# Editing a minibinder against a long-chain-fatty-acid–CoA ligase

Target, a bacterial long-chain-fatty-acid–CoA ligase: MIKPGSIGPALEGVEVRLVDDRGNDVPTGEVGEIVVRGSNVMKGYWENEKATREAFFGEWFRTGDLARVDEDGYYYIVDRKKDLIIVNGLNVYPRHVEEVIYQHPAVAEVAVVPEKDDLHGEVPRAVIALKEGASATEREIIAFCRKRLGRFQVPRIVEFVPALPKNATGKILKRAIPPRGK

Starting binder: MNEFERLKEDAQNLQNEKEPKEAADIFKELHKELMESSSIGPAALQNRISLGQARMAIRQFEQKLREQQ

Structure prediction before any mutation:
């Protein structure tokens, strides 16, 4: 069976679980972090370092990829855990917001990142590079999003830049996006 | 072979030649790049899974060296 958007039902050579922040399994259909176990590994020096301890739940390696699994056992990657935006305690997945914004004909590149907000904890901030010769306003992008996204998924802030920062392989590098107002 | 797979192969070769400090440095840089990346998809996930397997292998090798001393 082929399911568009899925990475399939099995990850070759590893055991897979979807877990919450405490390392417990999430129910089918709910989003959790992909953790994997592929071999029996002794806990060595790396267990003593903070970074190593944070990379594992016991013997399960934390991939940092968020996914859900359907009733047929098919996995759908949703976003990176580190990029998750929490608005009023609700999860907002930047990839979903970005996919909507990419549907706007003026948009060449977009990154959706968290912005601290006294009322909501965080709100989505869309940083957009427009196509050559195209124009759009913040109000137009927000209105476009309001027709296509839930209330807390709509960016509260839209900024336009000439180009988004990228890593050596040409992928957008969100941590290099300047804070608002810089 | 992409840059990640090349680096993974180099780290494994250094480990096989008993150069664990160089192998650990290579995997430390791979870990940083892959885990800080916002990329998602089957290839990105597989690269992160492969990193986890490599880290477990390095962990086992370092433990064996400790036990031999």
């Amino acid at each position: 069976m082929i399911k568009p958007g899925s990475i399939g039902p099995a990850l070759e050579g590893v055991e897979v679980r979807l877990v919450d922040d405490r390392g417990n399994d999430v129910p089918t259909g709910e989003v959790g972090e992909i953790v994997v176990r592929g071999s029996n590994v002794m806990k060595g020096y790396w267990e003593n370092e903070k970074a190593t301890r944070e990379a594992f739940f016991g013997e399960w390696f934390r991939t940092g990829d968020l996914a859900r699994v359907d009733e047929d056992g098919y996995y759908y990657i949703v976003d990176r855990k580190k990029d998750l935006i929490i608005v009023n305690g609700l999860n907002v997945y930047p990839r979903h917001v970005e996919e909507v914004i990419y549907q706007h004909p003026a948009v060449a590149e977009v990154a959706v990142v968290p912005e601290k907000d006294d009322l909501h904890g965080e709100v989505p901030r869309a940083v957009i590079a427009l196509k050559e010769g195209a124009s759009a306003t913040e109000r137009e992008i927000i209105a476009f999003c309001r027709k296509r996204l839930g209330r807390f998924q709509v960016p509260r802030i839209v900024e336009f830049v000439p180009a988004l920062p990228k890593n050596a392989t040409g992928k957008i590098l969100k941590r290099a996006i300047p804070p608002r107002g810089k | 072979m992409n840059e990640f797979e090349r680096l993974k192969e180099d780290a494994q070769n250094l480990q096989n030649e008993k150069e664990p400090k160089e192998a650990a440095d290579i995997f430390k840089e791979l870990h940083k790049e892959l885990m800080e990346s916002s990329s998602i998809g089957p290839a990105a996930l597989q690269n992160r899974i492969s990193l986890g397997q490599a880290r477990m292998a390095i962990r086992q090798f370092e433990q064996k060296l400790r036990e031999q001393q």

Every structure here, and every gain, loss or lack of effect, is computed rather than measured.

## Helix 2 and the adjoining loop

What does L34A, in binder helix 2, do to the starting design?

Computed binding goes down sharply. Binder L34 only grazes target R80, yet the alanine variant cannot be placed reliably on the target. So faint a contact does not explain so large a loss. The starting design remains the baseline, the best design so far and the one each new edit is made on.

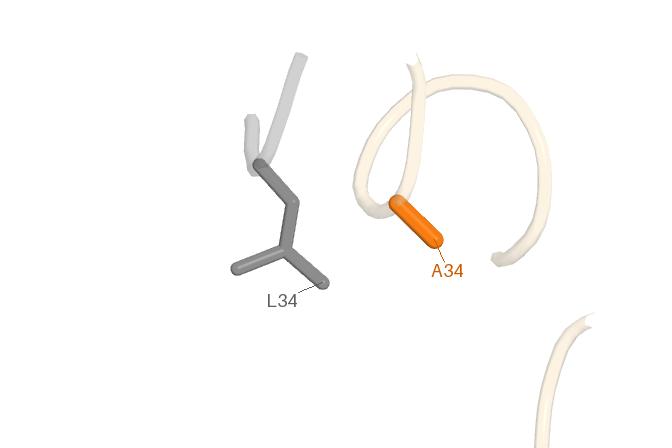
L34A overlaid on the earlier design's pose, with the old side chain gray and the new one orange; target residues, blue in close-ups, are too distant to appear. Each close-up shows one of several predicted models, with close polar atoms joined by dashes; the description keeps to bonds found in a majority of the models.

How does I40P fare in the binder loop between helices 2 and 3?

It is predicted to be severely damaging. Binder I40 rests against target I77, D79, R80 and R95, whereas the proline variant has no dependable bound arrangement. Proline restricts the backbone and removes its amide hydrogen, so it may distort the loop. The baseline keeps isoleucine.

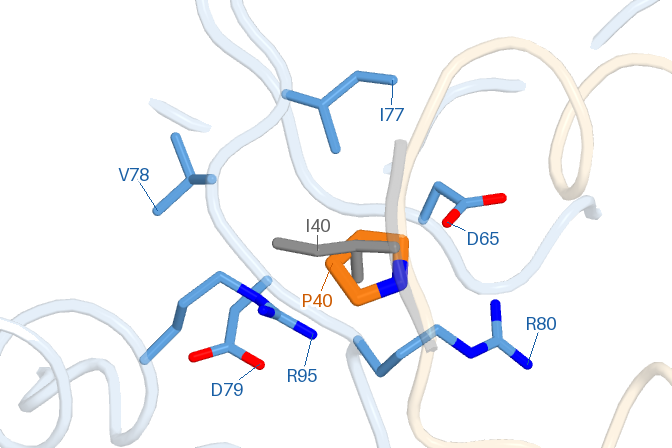
I40P with target D65, I77, V78, D79, R80 and R95.

What about S39N, one step earlier in the loop?

This edit is predicted to be tolerated, without a gain. Binder S39 brushes target D65, R80 and K171, and asparagine keeps only the light contacts with R80 and K171. Neither neutral, polar side chain appears to contribute much, and the baseline stands.

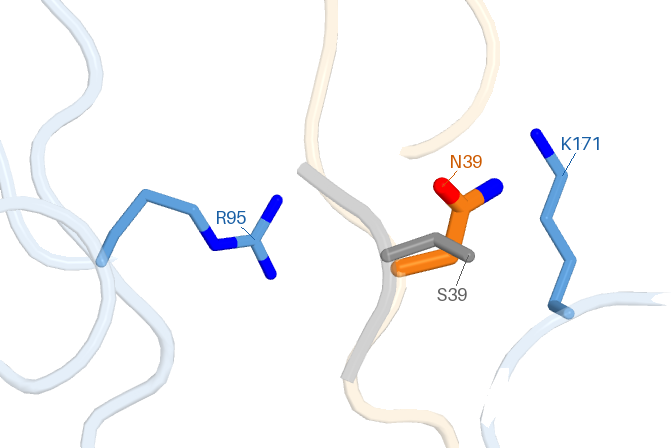
S39N with target R95 and K171.

## Along helix 3

What follows from Q60L in binder helix 3?

Computed binding goes down. Binder Q60 hydrogen-bonds to the backbone of target N40 and lies against target V41. The variant's placement is too uncertain to assign new contacts. Leucine's side chain cannot form that hydrogen bond, which may account for the loss. Glutamine stays.

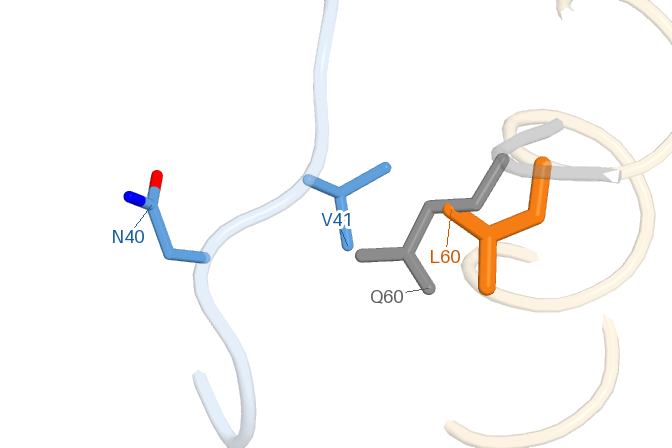
Q60L overlaid on the earlier design's pose, with target N40 and V41.

Does R66L, near the binder's C-terminus, make a difference?

Computed binding stays about level. Binder R66 only skims target Y45, and leucine makes no lasting contact with the target. The position seems too peripheral for its charge to matter much. The edit is not kept.

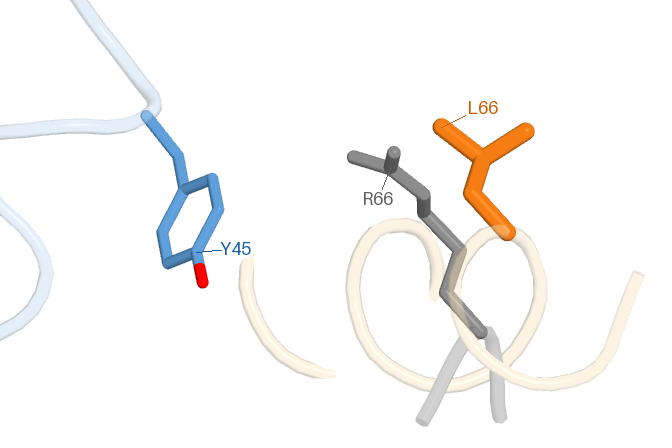
R66L with target Y45.

What does the same exchange do nearer the middle of the helix, as R55L?

It is predicted to be advantageous. Binder R55 hydrogen-bonds to target T52 and leans on target F56. Leucine gives up the hydrogen bond but sits against both F56 and F61 of the target. A compact nonpolar side chain probably suits this aromatic patch better than a long, charged one that is costly to shield from water. This variant becomes the baseline.

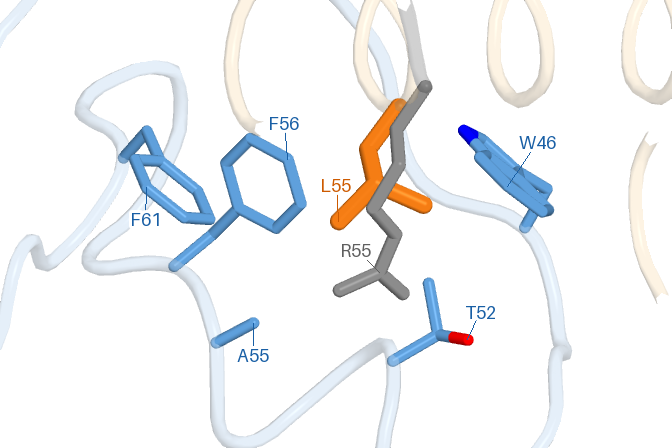
R55L with target W46, T52, A55, F56 and F61.

## The loop's polar residues and helix 2

What happens when P20A in binder helix 2 and S39D in the loop are made together?

Computed binding goes up by a wide margin. Binder position 20 has no persistent target contact with either residue. Binder S39 lightly touches target D65, R80, R95 and K171 in this baseline, and D39 just reaches R80 and K171. Elsewhere, binder M56 loses contact with target F61.

These contacts do not explain the gain. Aspartate may complement the positive charges nearby, and alanine may favor helix 2 more than proline does, but neither edit is tried alone, so neither can take the credit. Both enter the baseline.

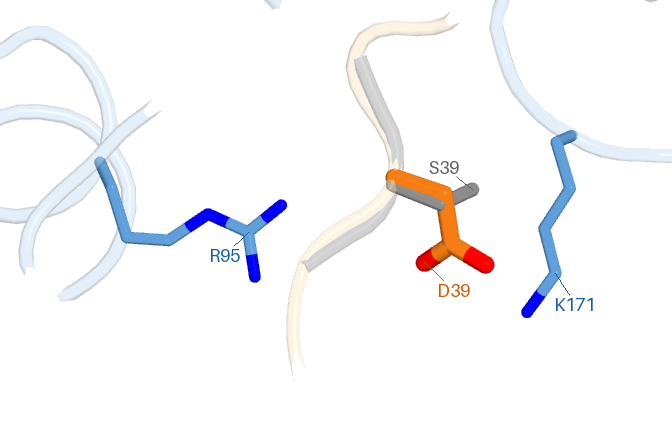
S39D with target R95 and K171.

How does the binder loop respond to S38K?

The edit is predicted to be highly damaging. Binder S38 hydrogen-bonds to target K82 and D83 and nestles against K174. Lysine forms a salt bridge with target D83 but loses the serine's hydrogen bonds and its contact with K174. The salt bridge from binder E36 to target R175 also disappears, while binder R59 gains a hydrogen bond to the backbone of target Y45.

A long, positive side chain probably fits poorly among the target's lysines, even with an acidic partner available. The baseline retains serine.

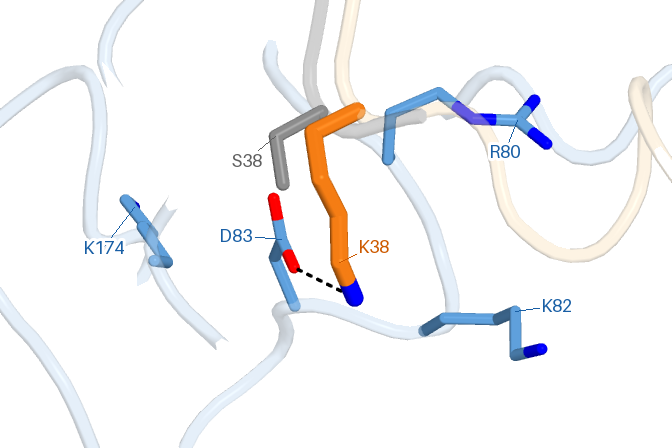
S38K with target R80, K82, D83 and K174.

What does L34A do in a binder that now carries P20A, S39D and R55L?

This time computed binding goes up. Binder residue 34 makes a backbone hydrogen bond to target R80 as either leucine or alanine, so that bond does not need the larger side chain. Binder R48 loses its close packing with target D65, although their salt bridge remains.

The contacts offer no clear reason for the gain. Because the same edit is predicted to be severely damaging in the starting design, its effect appears to depend on the surrounding sequence. L34A joins the baseline.

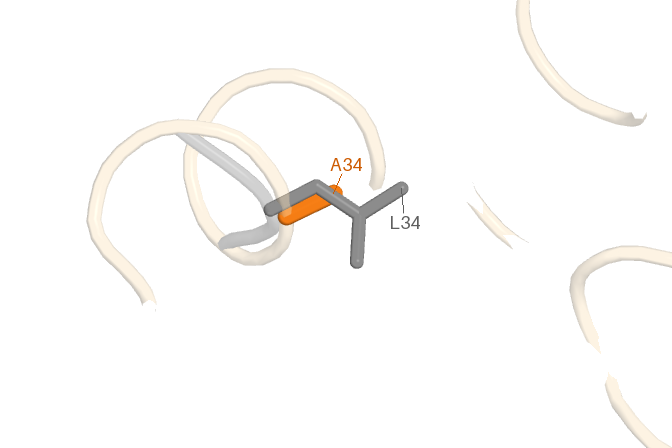
L34A, with no target residue near enough to be drawn.

## Around target W46

What is the effect of K28F in binder helix 2?

It is predicted to be damaging. Binder K28 forms a salt bridge with target E49, which phenylalanine trades for contact with target W46. The site may prefer a charged, water-compatible side chain to a bulky aromatic ring. Lysine is retained.

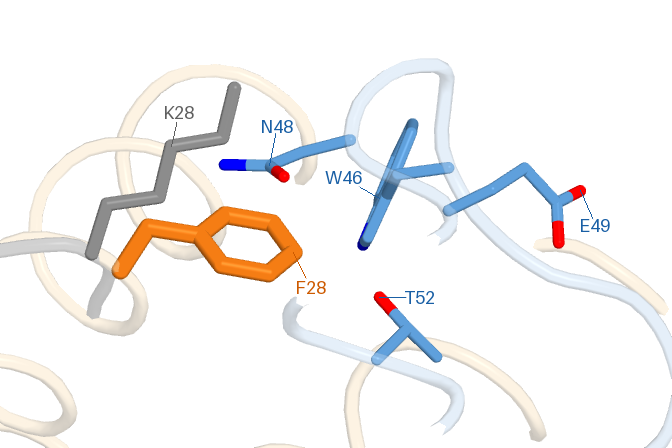
K28F with target W46, N48, E49 and T52.

How does R59K, in binder helix 3, compare with the baseline?

Computed binding hardly moves. Binder R59 lies along target M42, W46 and N48, while lysine contacts M42 and Y45. Both side chains are long, flexible and positive, and this surface seems to accommodate either. The baseline keeps arginine.

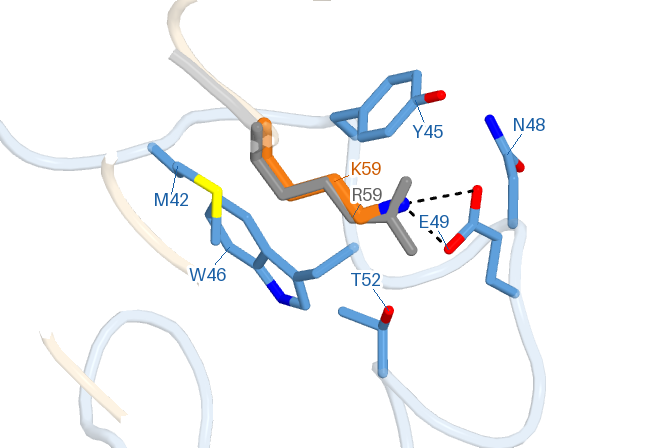
R59K with target M42, Y45, W46, N48, E49 and T52.

## The target's strands and the interface edge

What comes of R48V in binder helix 3?

Computed binding falls. Binder R48 forms a salt bridge with target D65 and contacts target T63 and R80, despite sharing R80's charge. Valine keeps only T63. Binder M35 also loses its backbone hydrogen bond to target R80, binder D39 leaves target K171, and binder L45 loses target D65 while gaining L11.

Arginine's reach and salt bridge apparently outweigh any repulsion from target R80, and may help seat the neighboring residues. The edit is dropped.

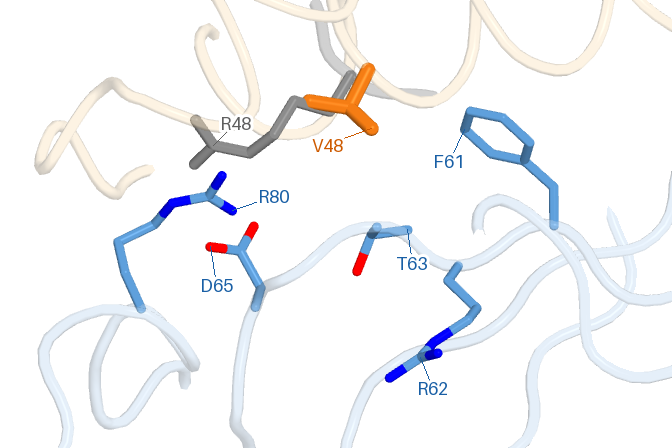
R48V with target F61, R62, T63, D65 and R80.

How does I40T fare in the binder loop?

It is predicted to be tolerated. Threonine keeps isoleucine's contacts with target I77 and D79 but not those with R80 and R95, and binder R48 loses contact with target T63. Like isoleucine, threonine branches close to the backbone and has an amide hydrogen. Set beside I40P, this suggests that loop shape matters more than isoleucine's full bulk. The baseline is unchanged.

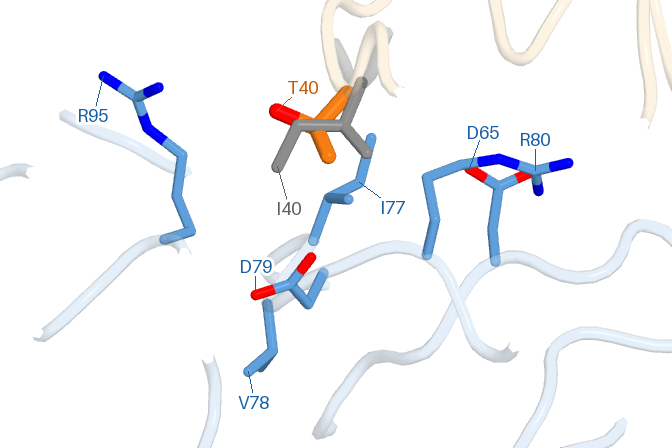
I40T with target D65, I77, V78, D79, R80 and R95.

What does K28R do in binder helix 2?

Computed binding is about the same. The salt bridge from binder K28 to target E49 is lost, and arginine finds no stable partner, while binder L55 gains contact with target W46. The bridge therefore seems dispensable, and its loss alone is unlikely to explain K28F. Keeping a positive or polar side chain may matter more. The baseline still carries lysine.

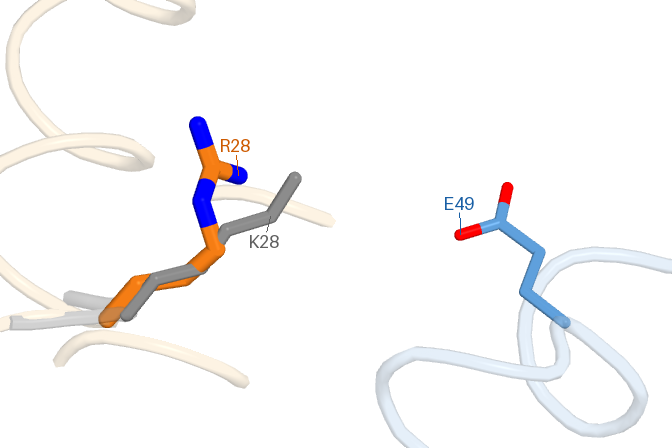
K28R with target E49.

What results from L45H, early in binder helix 3?

The edit is predicted to be damaging. Binder L45 fits against target I34, T63, D65 and I77. Histidine contacts target I7, I34 and I77 and hydrogen-bonds to D65. Binder L55 gains target W46, but binder I49 and Q53 both lose target V14. A polar ring probably suits this isoleucine-lined site poorly and may disturb the fit further along the helix. Leucine stays.

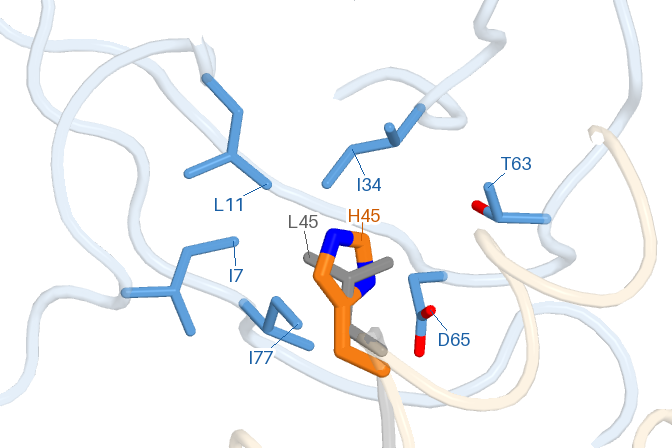
L45H with target I7, L11, I34, T63, D65 and I77.

## The interface as a whole

The best design carries P20A, L34A, S39D and R55L. Its computed binding is far above that of the start, and its interface is predicted with confidence.

Its sequence: MNEFERLKEDAQNLQNEKEAKEAADIFKELHKEAMESSDIGPAALQNRISLGQALMAIRQFEQKLREQQ

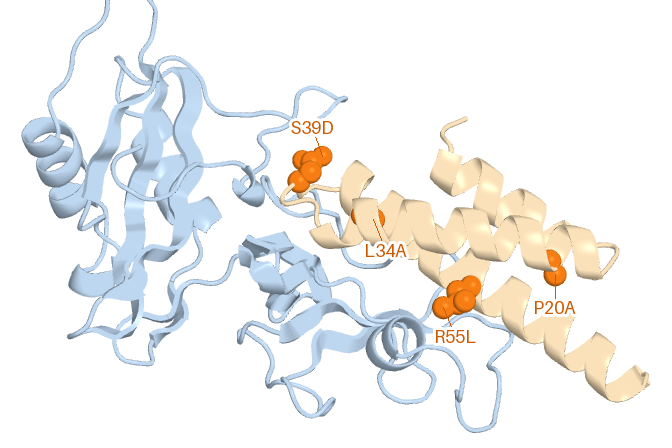
The final complex, with the target pale blue, the binder pale orange and the side chains that differ from the start as orange spheres.

The predictions favor a binder that holds the end of helix 2 and the loop against target residues 77–83. Binder A34, M35 and S37 make backbone hydrogen bonds to target R80, and binder E36 pairs with target R175. Small, polar serine is preferred at binder position 38, while position 40 accepts isoleucine or threonine. Binder D39 is supported only together with A20, and A34 only once the other retained edits are present.

On helix 3, they favor leucine at 45 against target I34 and I77, arginine at 48 reaching target D65, and leucine at 55 beside target F56. Glutamine is preferred to leucine at binder position 60, although in the final model it contacts target M42 rather than N40. Binder positions 28 and 59 take lysine or arginine, and 66 tolerates losing its charge.

The predictions argue against proline at binder position 40, lysine at 38, histidine at 45, valine at 48 and phenylalanine at 28. A new salt bridge or hydrogen bond is not expected to help if it costs the surrounding fit.